# Designing a minibinder for a C1q domain-containing protein

The target is a C1q domain-containing protein from *Dreissena polymorpha*.

Target sequence: MFKTATCLLLLCLETSALSDGISPTMPELLTTINELKQRVSALEVKNSVGPIAFTAGLRNTLVHVGDHQHIVFDIVRTNIGGAYNPVDGHFIAPVRGAYVFFVMLTNFVDHAASVQLLRNGQFLGHVLADDTGNAFSTSTLAVTAQLEVGDHVWV

Starting binder: MVVFIFAYKLDDGDFASFRSFRFDDNIRLTIFTIKSGDNTFLFIFLLVLDDDGDIDVYSFILRIRNDDDDDIELLDADYQRFRRHR

Here is the predicted structure of the unmutated complex.
Amino acid sequence: MFKTATCLLLLCLETSALSDGISPTMPELLTTINELKQRVSALEVKNSVGPIAFTAGLRNTLVHVGDHQHIVFDIVRTNIGGAYNPVDGHFIAPVRGAYVFFVMLTNFVDHAASVQLLRNGQFLGHVLADDTGNAFSTSTLAVTAQLEVGDHVWV
Amino acid sequence: MVVFIFAYKLDDGDFASFRSFRFDDNIRLTIFTIKSGDNTFLFIFLLVLDDDGDIDVYSFILRIRNDDDDDIELLDADYQRFRRHR
Repeated sequence: MFKTATCLLLLCLETSALSDGISPTMPELLTTINELKQRVSALEVKNSVGPIAFTAGLRNTLVHVGDHQHIVFDIVRTNIGGAYNPVDGHFIAPVRGAYVFFVMLTNFVDHAASVQLLRNGQFLGHVLADDTGNAFSTSTLAVTAQLEVGDHVWV
Repeated sequence: MVVFIFAYKLDDGDFASFRSFRFDDNIRLTIFTIKSGDNTFLFIFLLVLDDDGDIDVYSFILRIRNDDDDDIELLDADYQRFRRHR
């Protein structure tokens, strides 16, 4: 119940010991704790990049797409953080971190379909919706990738 | 083909998964789940193959809060019809 306050007090004592040569009084410690709490909250807000989420699909079906051709999604439902560029069809990581990508692929009757996911031109994975006797299939690729700022991901 | 993409940056403690279901020959359901903090987001795709070979896609975004109330909120709903090439 008071463990958070205890941790903050320890941080204040360490900071005070580093920053001046005078032993602090209890009122000075409380003032320092409040200032540190405010600075931590501001840093958490400043360092808290808003959510980065992207969802998109296509308005119309695609005719056969080769492995070296990529898809520019034109129905962008979510682009929080602005990471997707609908002109070139690339997702560009605005911050370093772990990202998950899902690609859901559905074939039409008697028409197998496949796509692949690339990071900076490097293969991350592929998904195949194969209709070998079944009329209708849905397949999903799920990939978690560590991205650096400016990494490009596309289908 | 019909293709959909979803991307999400995972913060500490976040979780992402999906589950797919087949109902008979003409119905497919996929649910993407993102758990972040007290929120669970469900992205639900119901795909229906009609007699002409066209694909109807019904999609929903739900938020489920697991704090003091287990509230379910519909954030978005959409419908799209994909026509088979002829």

All structures and binding effects here come from computation, not measurement.

## The first strand and its neighbors

Problem: The starting binder is the first template. Its Lys9 touches target Ile52, Val95 and Tyr99, and its Leu49 touches target Val109 and Phe136. Which direction does predicted binding move with K9Q and L49F?

Solution: Downward. Binder Gln9 loses target Val95, and binder Phe49 loses target Val109. Either loss of nonpolar contact could contribute.

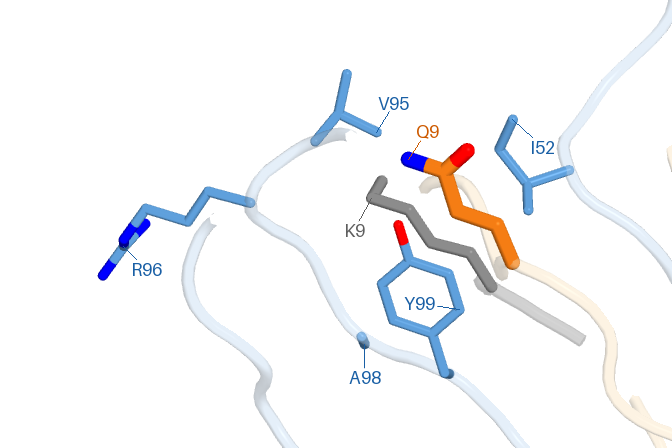
K9Q near target Ile52, Val95 and Tyr99, with the old side chain gray, the new one orange and target residues blue. The close-ups each come from a single predicted structure, whose polar contacts are dashed; the text follows the consensus of the predictions, so the two can differ.

Problem: Binder Tyr8 rests on target Ala53, and binder Leu47 on target Thr106. Is the variant with Y8E and L47Y predicted to be the better binder?

Solution: No, predicted far worse. Binder Glu8 keeps the old contacts, while Tyr47 adds target Met104 and Phe136. A charge near nonpolar surface, or crowding by the new ring, may be responsible.

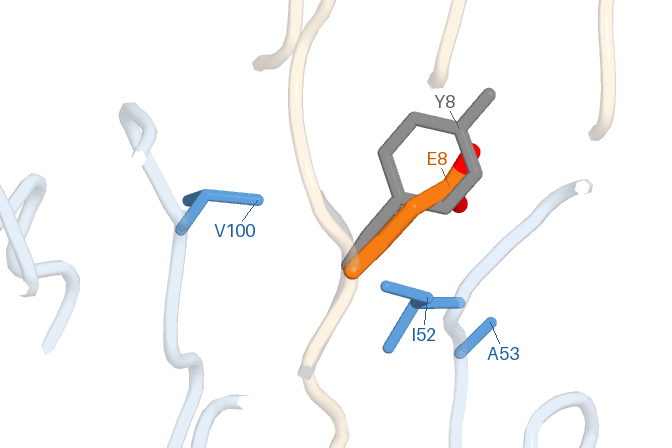
Y8E beside target Ile52, Ala53 and Val100.

Problem: Binder Val3 contacts target Leu58 and Phe73, while binder Phe45 and Leu47 meet target Met104 and Thr106, respectively. Is modelled binding better after V3R, F45L and L47F, or not?

Solution: It is much worse. Binder Leu45 keeps its partner, Phe47 adds target Met104 and Phe136, and binder Arg3 reaches target Ile71 and Leu105. Burying arginine's charge in this hydrophobic pocket is probably costly.

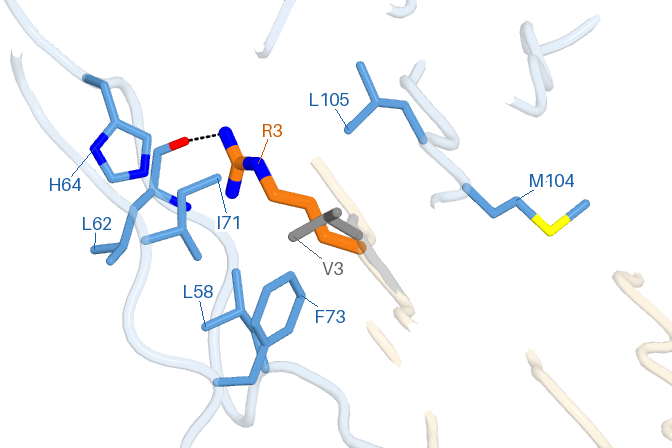
V3R among target Leu58, Ile71, Phe73 and Leu105.

## The face around target Phe102 and Met104

Problem: Binder Phe18 covers target Phe102, Thr140 and Ala142. Binder Asn39 has no stable contact, and Leu47 meets target Thr106. What would you anticipate from F18R, N39D and L47F?

Solution: A predicted decline. Binder Arg18 keeps its partners and hydrogen-bonds to the backbone of target Thr140, but its charge may suit this patch poorly. Binder Phe47 again spreads onto target Met104 and Phe136, and is another suspect.

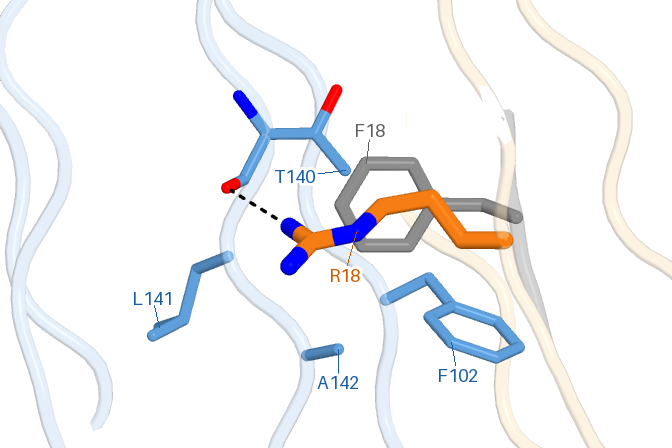
F18R over target Phe102, Thr140 and Ala142.

Problem: Binder Phe4 lies against target Gly57 and Met104, and binder Phe32 against target Phe102, Met104 and Thr140. Binder Asp78 grazes target Arg77. Would you expect F4M, F32G and D78R to help engagement?

Solution: No, they are predicted to hinder it greatly. The binder shifts, its Met4 loses target Gly57, its Gly32 makes almost no contact, and its Arg78 approaches target Arg77. Lost aromatic packing and charge repulsion are both plausible causes.

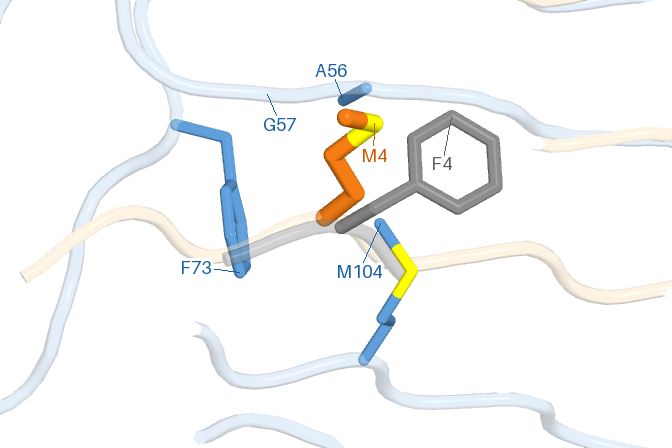
F4M near target Gly57 and Met104.

## The target's Leu58 loop and adjoining sheet

Problem: Binder Phe82 touches target Asn60 and Thr61, while binder Arg83 brushes target Thr61 and Phe108. Are F82Y and R83A likely to make the binder stickier?

Solution: No, predicted binding is about unchanged, so the template stays. Binder Tyr82 gains a hydrogen bond to the backbone of target Leu58, which may only repay the cost of displacing water.

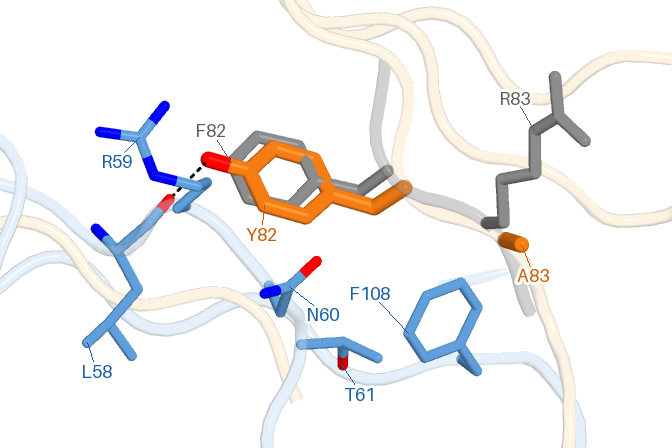
F82Y and R83A beside target Leu58, Asn60, Thr61 and Phe108.

Problem: Binder Phe6 contacts target Thr55 and Phe102, and binder Phe82 contacts target Asn60 and Thr61. Which way does computed binding move with F6P and F82Y?

Solution: Downward. Binder Tyr82 forms its hydrogen bond again, but the binder shifts, and its first strand loses packing against target Thr55, Ala56 and Leu58. Proline, rigid and lacking an amide hydrogen, probably distorts that strand.

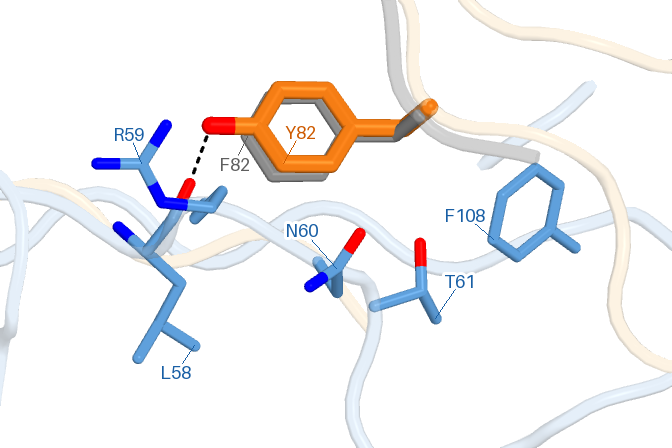
F82Y near target Leu58 and Asn60.

Problem: Binder Gly53 skims target Phe108, and binder Gln80 hydrogen-bonds to the backbone of target Leu58 and Arg59. Is the variant with G53M and Q80W predicted to bind better?

Solution: No, predicted worse. Binder Met53 reaches target Val109, and binder Trp80 settles against target Ile75 and Arg77. This packing may not compensate for the lost hydrogen bonds.

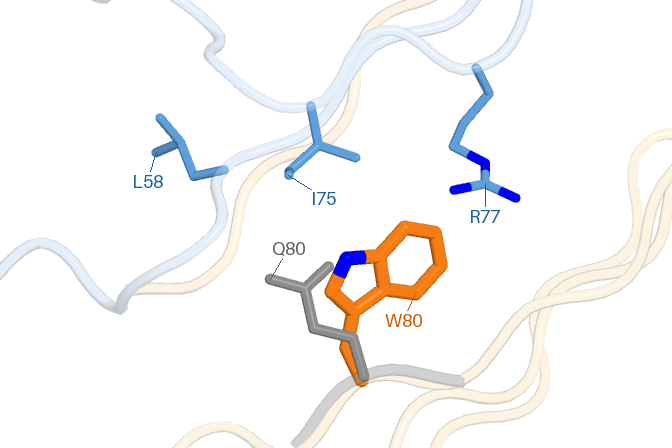
Q80W with target Leu58, Ile75 and Arg77.

## The rim at target Phe136 and the aromatic pocket

Problem: Binder Ser17 and Ile27 have only glancing contact with target Phe102 and Phe136, respectively. Is modelled binding better after S17M and I27Y, or not?

Solution: Not better; about the same. Both new side chains remain peripheral, which probably explains why this step matters so little.

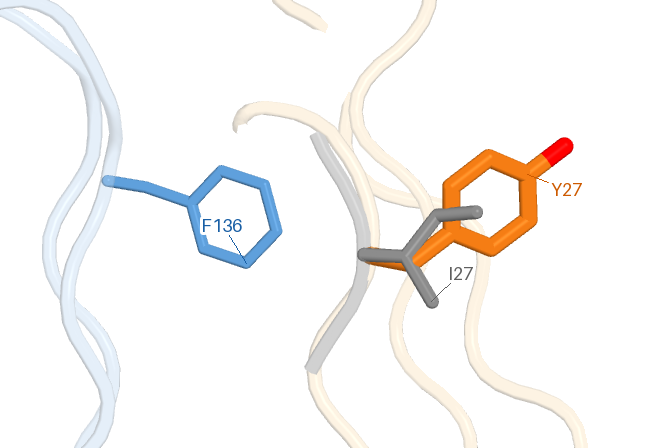
I27Y near target Phe136.

Problem: Binder Ala7 nestles among target Phe54, Phe91 and Phe101, while binder Asp25 and Asn26 graze target Phe136. If you tried A7L, D25E and N26L, what would you anticipate?

Solution: A decline in predicted binding. Binder Leu7 adds target Tyr99, and binder Glu25 meets target Ala135, but contacts elsewhere with target Met104, Phe108 and Val109 are lost. Leucine may overfill the pocket.

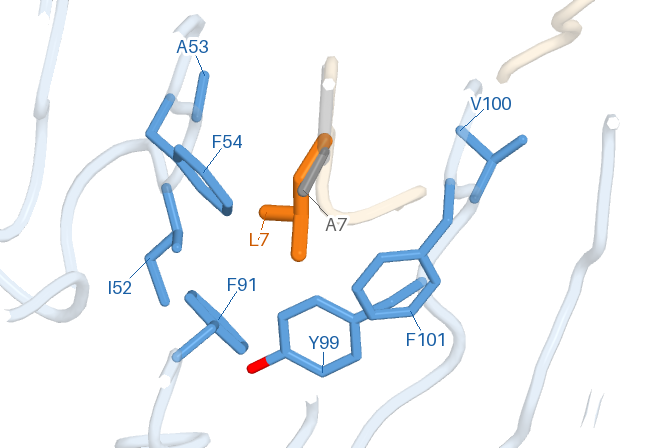
A7L among target Phe54, Phe91, Tyr99 and Phe101.

## Both faces of the paired strand

Problem: Binder Phe4 sits on target Gly57 and Met104, and binder Phe82 on target Asn60 and Thr61. Would you expect F4W and F82Y to help the binder engage?

Solution: Yes, they are predicted to help, and both enter the template. Binder Trp4 extends to target Thr106, and binder Tyr82 bonds to the backbone of target Leu58. The broader tryptophan ring may fill the space over the target's glycine, though this step isolates neither change.

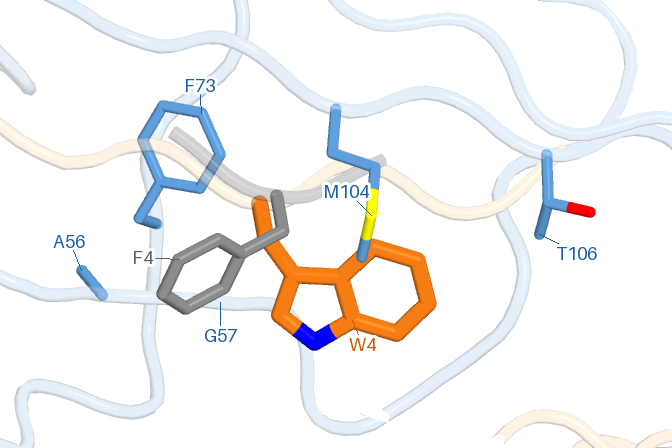
F4W over target Gly57, Met104 and Thr106.

Problem: Binder Val3 now touches target Leu58, Ile71 and Phe73. Binder Phe60 and Ile61 brush target Arg77, the latter also target Thr78. Are V3A, F60W and I61M likely to make the binder stickier?

Solution: Yes, predicted stickier, and all three join the template. Binder Ala3 contacts target Phe73 and Leu105, binder Met61 reaches target Thr55 and Arg77, and binder Trp60 has no lasting contact. An easier fit for alanine or methionine's longer reach could explain the gain.

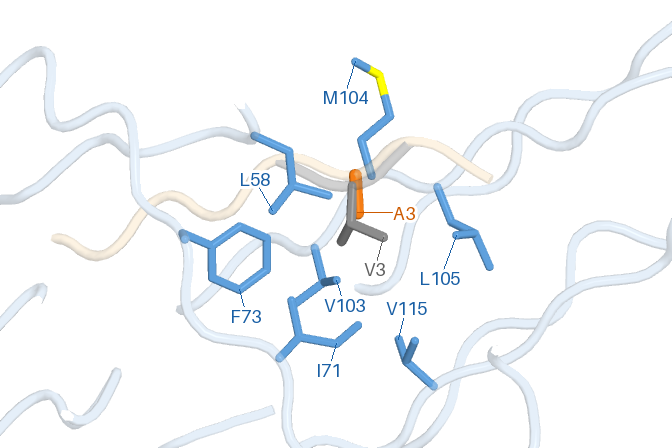
V3A among target Leu58, Ile71, Phe73 and Leu105.

Problem: Binder Val2 touches target Thr106 and Phe108, binder Leu10 touches target Val100, and binder Ile55 touches target Phe108 and Phe136. Where does predicted binding move with V2A, L10R and I55L?

Solution: Downward. Binder Ala2 keeps only its backbone bond, Leu55 retains the old partners, and Arg10 adds packing against target Ala98. Lost valine packing, or a charge beside nonpolar residues, may be the cause.

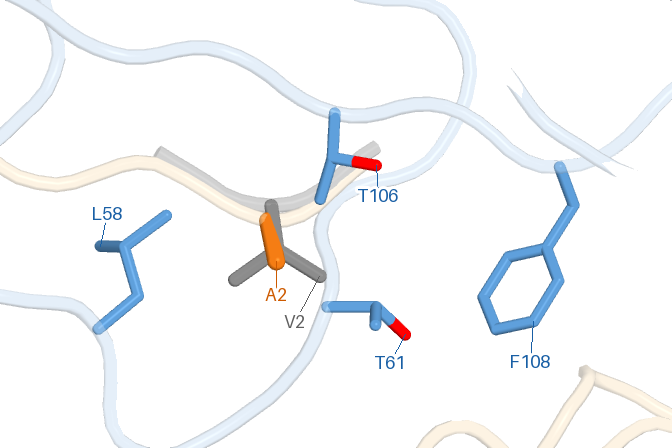
V2A near target Thr106 and Phe108.

Problem: Binder Phe6 lies against target Thr55 and Phe102, while binder Phe23 has no consistent target contact. Is the variant with F6I and F23L predicted to be the better binder?

Solution: Yes, predicted better, and it becomes the template. Binder Ile6 keeps target Phe102 but loses Thr55, while binder Ala7 regains a lapsed contact with target Phe91. The contacts explain little, though isoleucine's preference for strands may help.

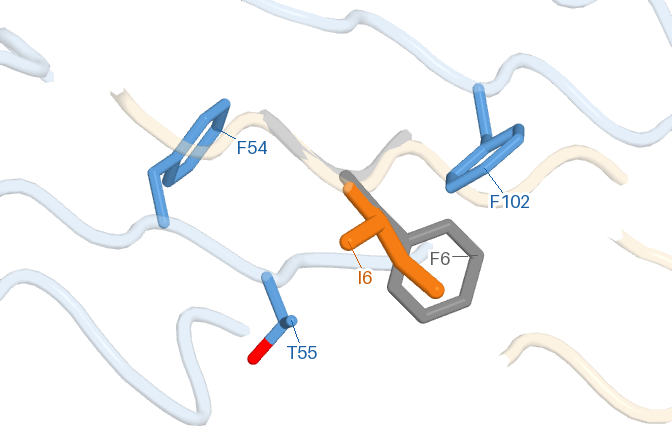
F6I beside target Phe54, Thr55 and Phe102.

Problem: Binder Val2 meets target Thr106, binder Ala3 meets target Phe73 and Leu105, and binder Trp4 spans target Gly57, Met104 and Thr106. Is computed binding better after V2R, A3V and W4F, or not?

Solution: It is worse. Binder Arg2 hydrogen-bonds to target Arg59 and Thr61, but binder Gln80 and Tyr82 lose bonds to that loop, and binder Phe4 loses target Thr106. Arginine may disturb the loop contacts, and either reversion could add to the cost.

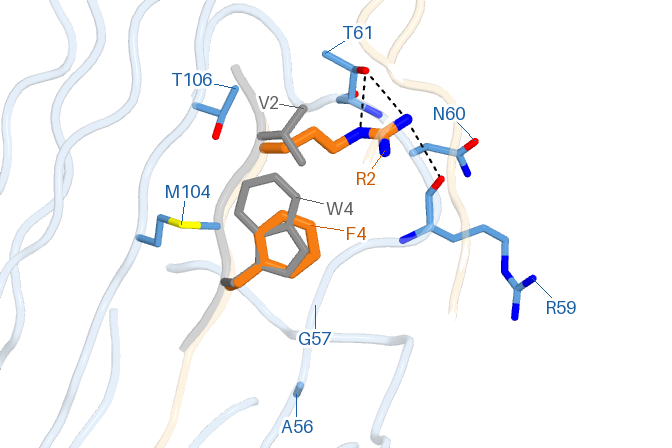
V2R and W4F near target Gly57, Arg59, Thr61, Met104 and Thr106.

## The whole interface

The best design carries V3A, F4W, F6I, F23L, F60W, I61M and F82Y, and is predicted to bind far better than the start.

Final binder: MVAWIIAYKLDDGDFASFRSFRLDDNIRLTIFTIKSGDNTFLFIFLLVLDDDGDIDVYSWMLRIRNDDDDDIELLDADYQRYRRHR

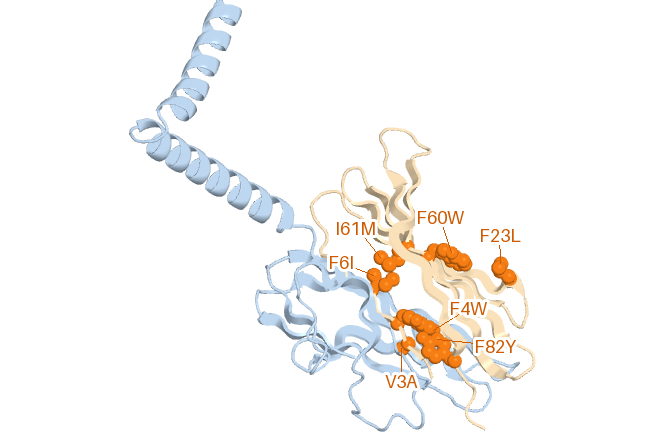
The final complex, with the target pale blue, the binder pale orange and changed side chains as orange spheres.

The predictions favor a binder whose residues 1 to 10 pair with target backbone on both sides. Along this stretch they favor alanine at 3 and 7, tryptophan at 4, and branched nonpolar side chains at 2, 6 and 10. Since changes come in groups, each preference is an inference.

The favored designs also keep binder Phe18 and Phe32 over the hydrophobic face around target Phe102, with leucines at binder 47 and 49. Binder Gln80 and Tyr82 hydrogen-bond to the target's Leu58 loop, while binder Ser59, Met61 and the acidic Asp76 engage target Arg77.

The predictions disfavor variants that bring charge to binder positions 2, 3, 8, 10 or 18, proline to 6, bulk to 7, 47 or 80, glycine to 32, or a positive charge next to target Arg77. Extra contacts alone do not guarantee better predicted binding.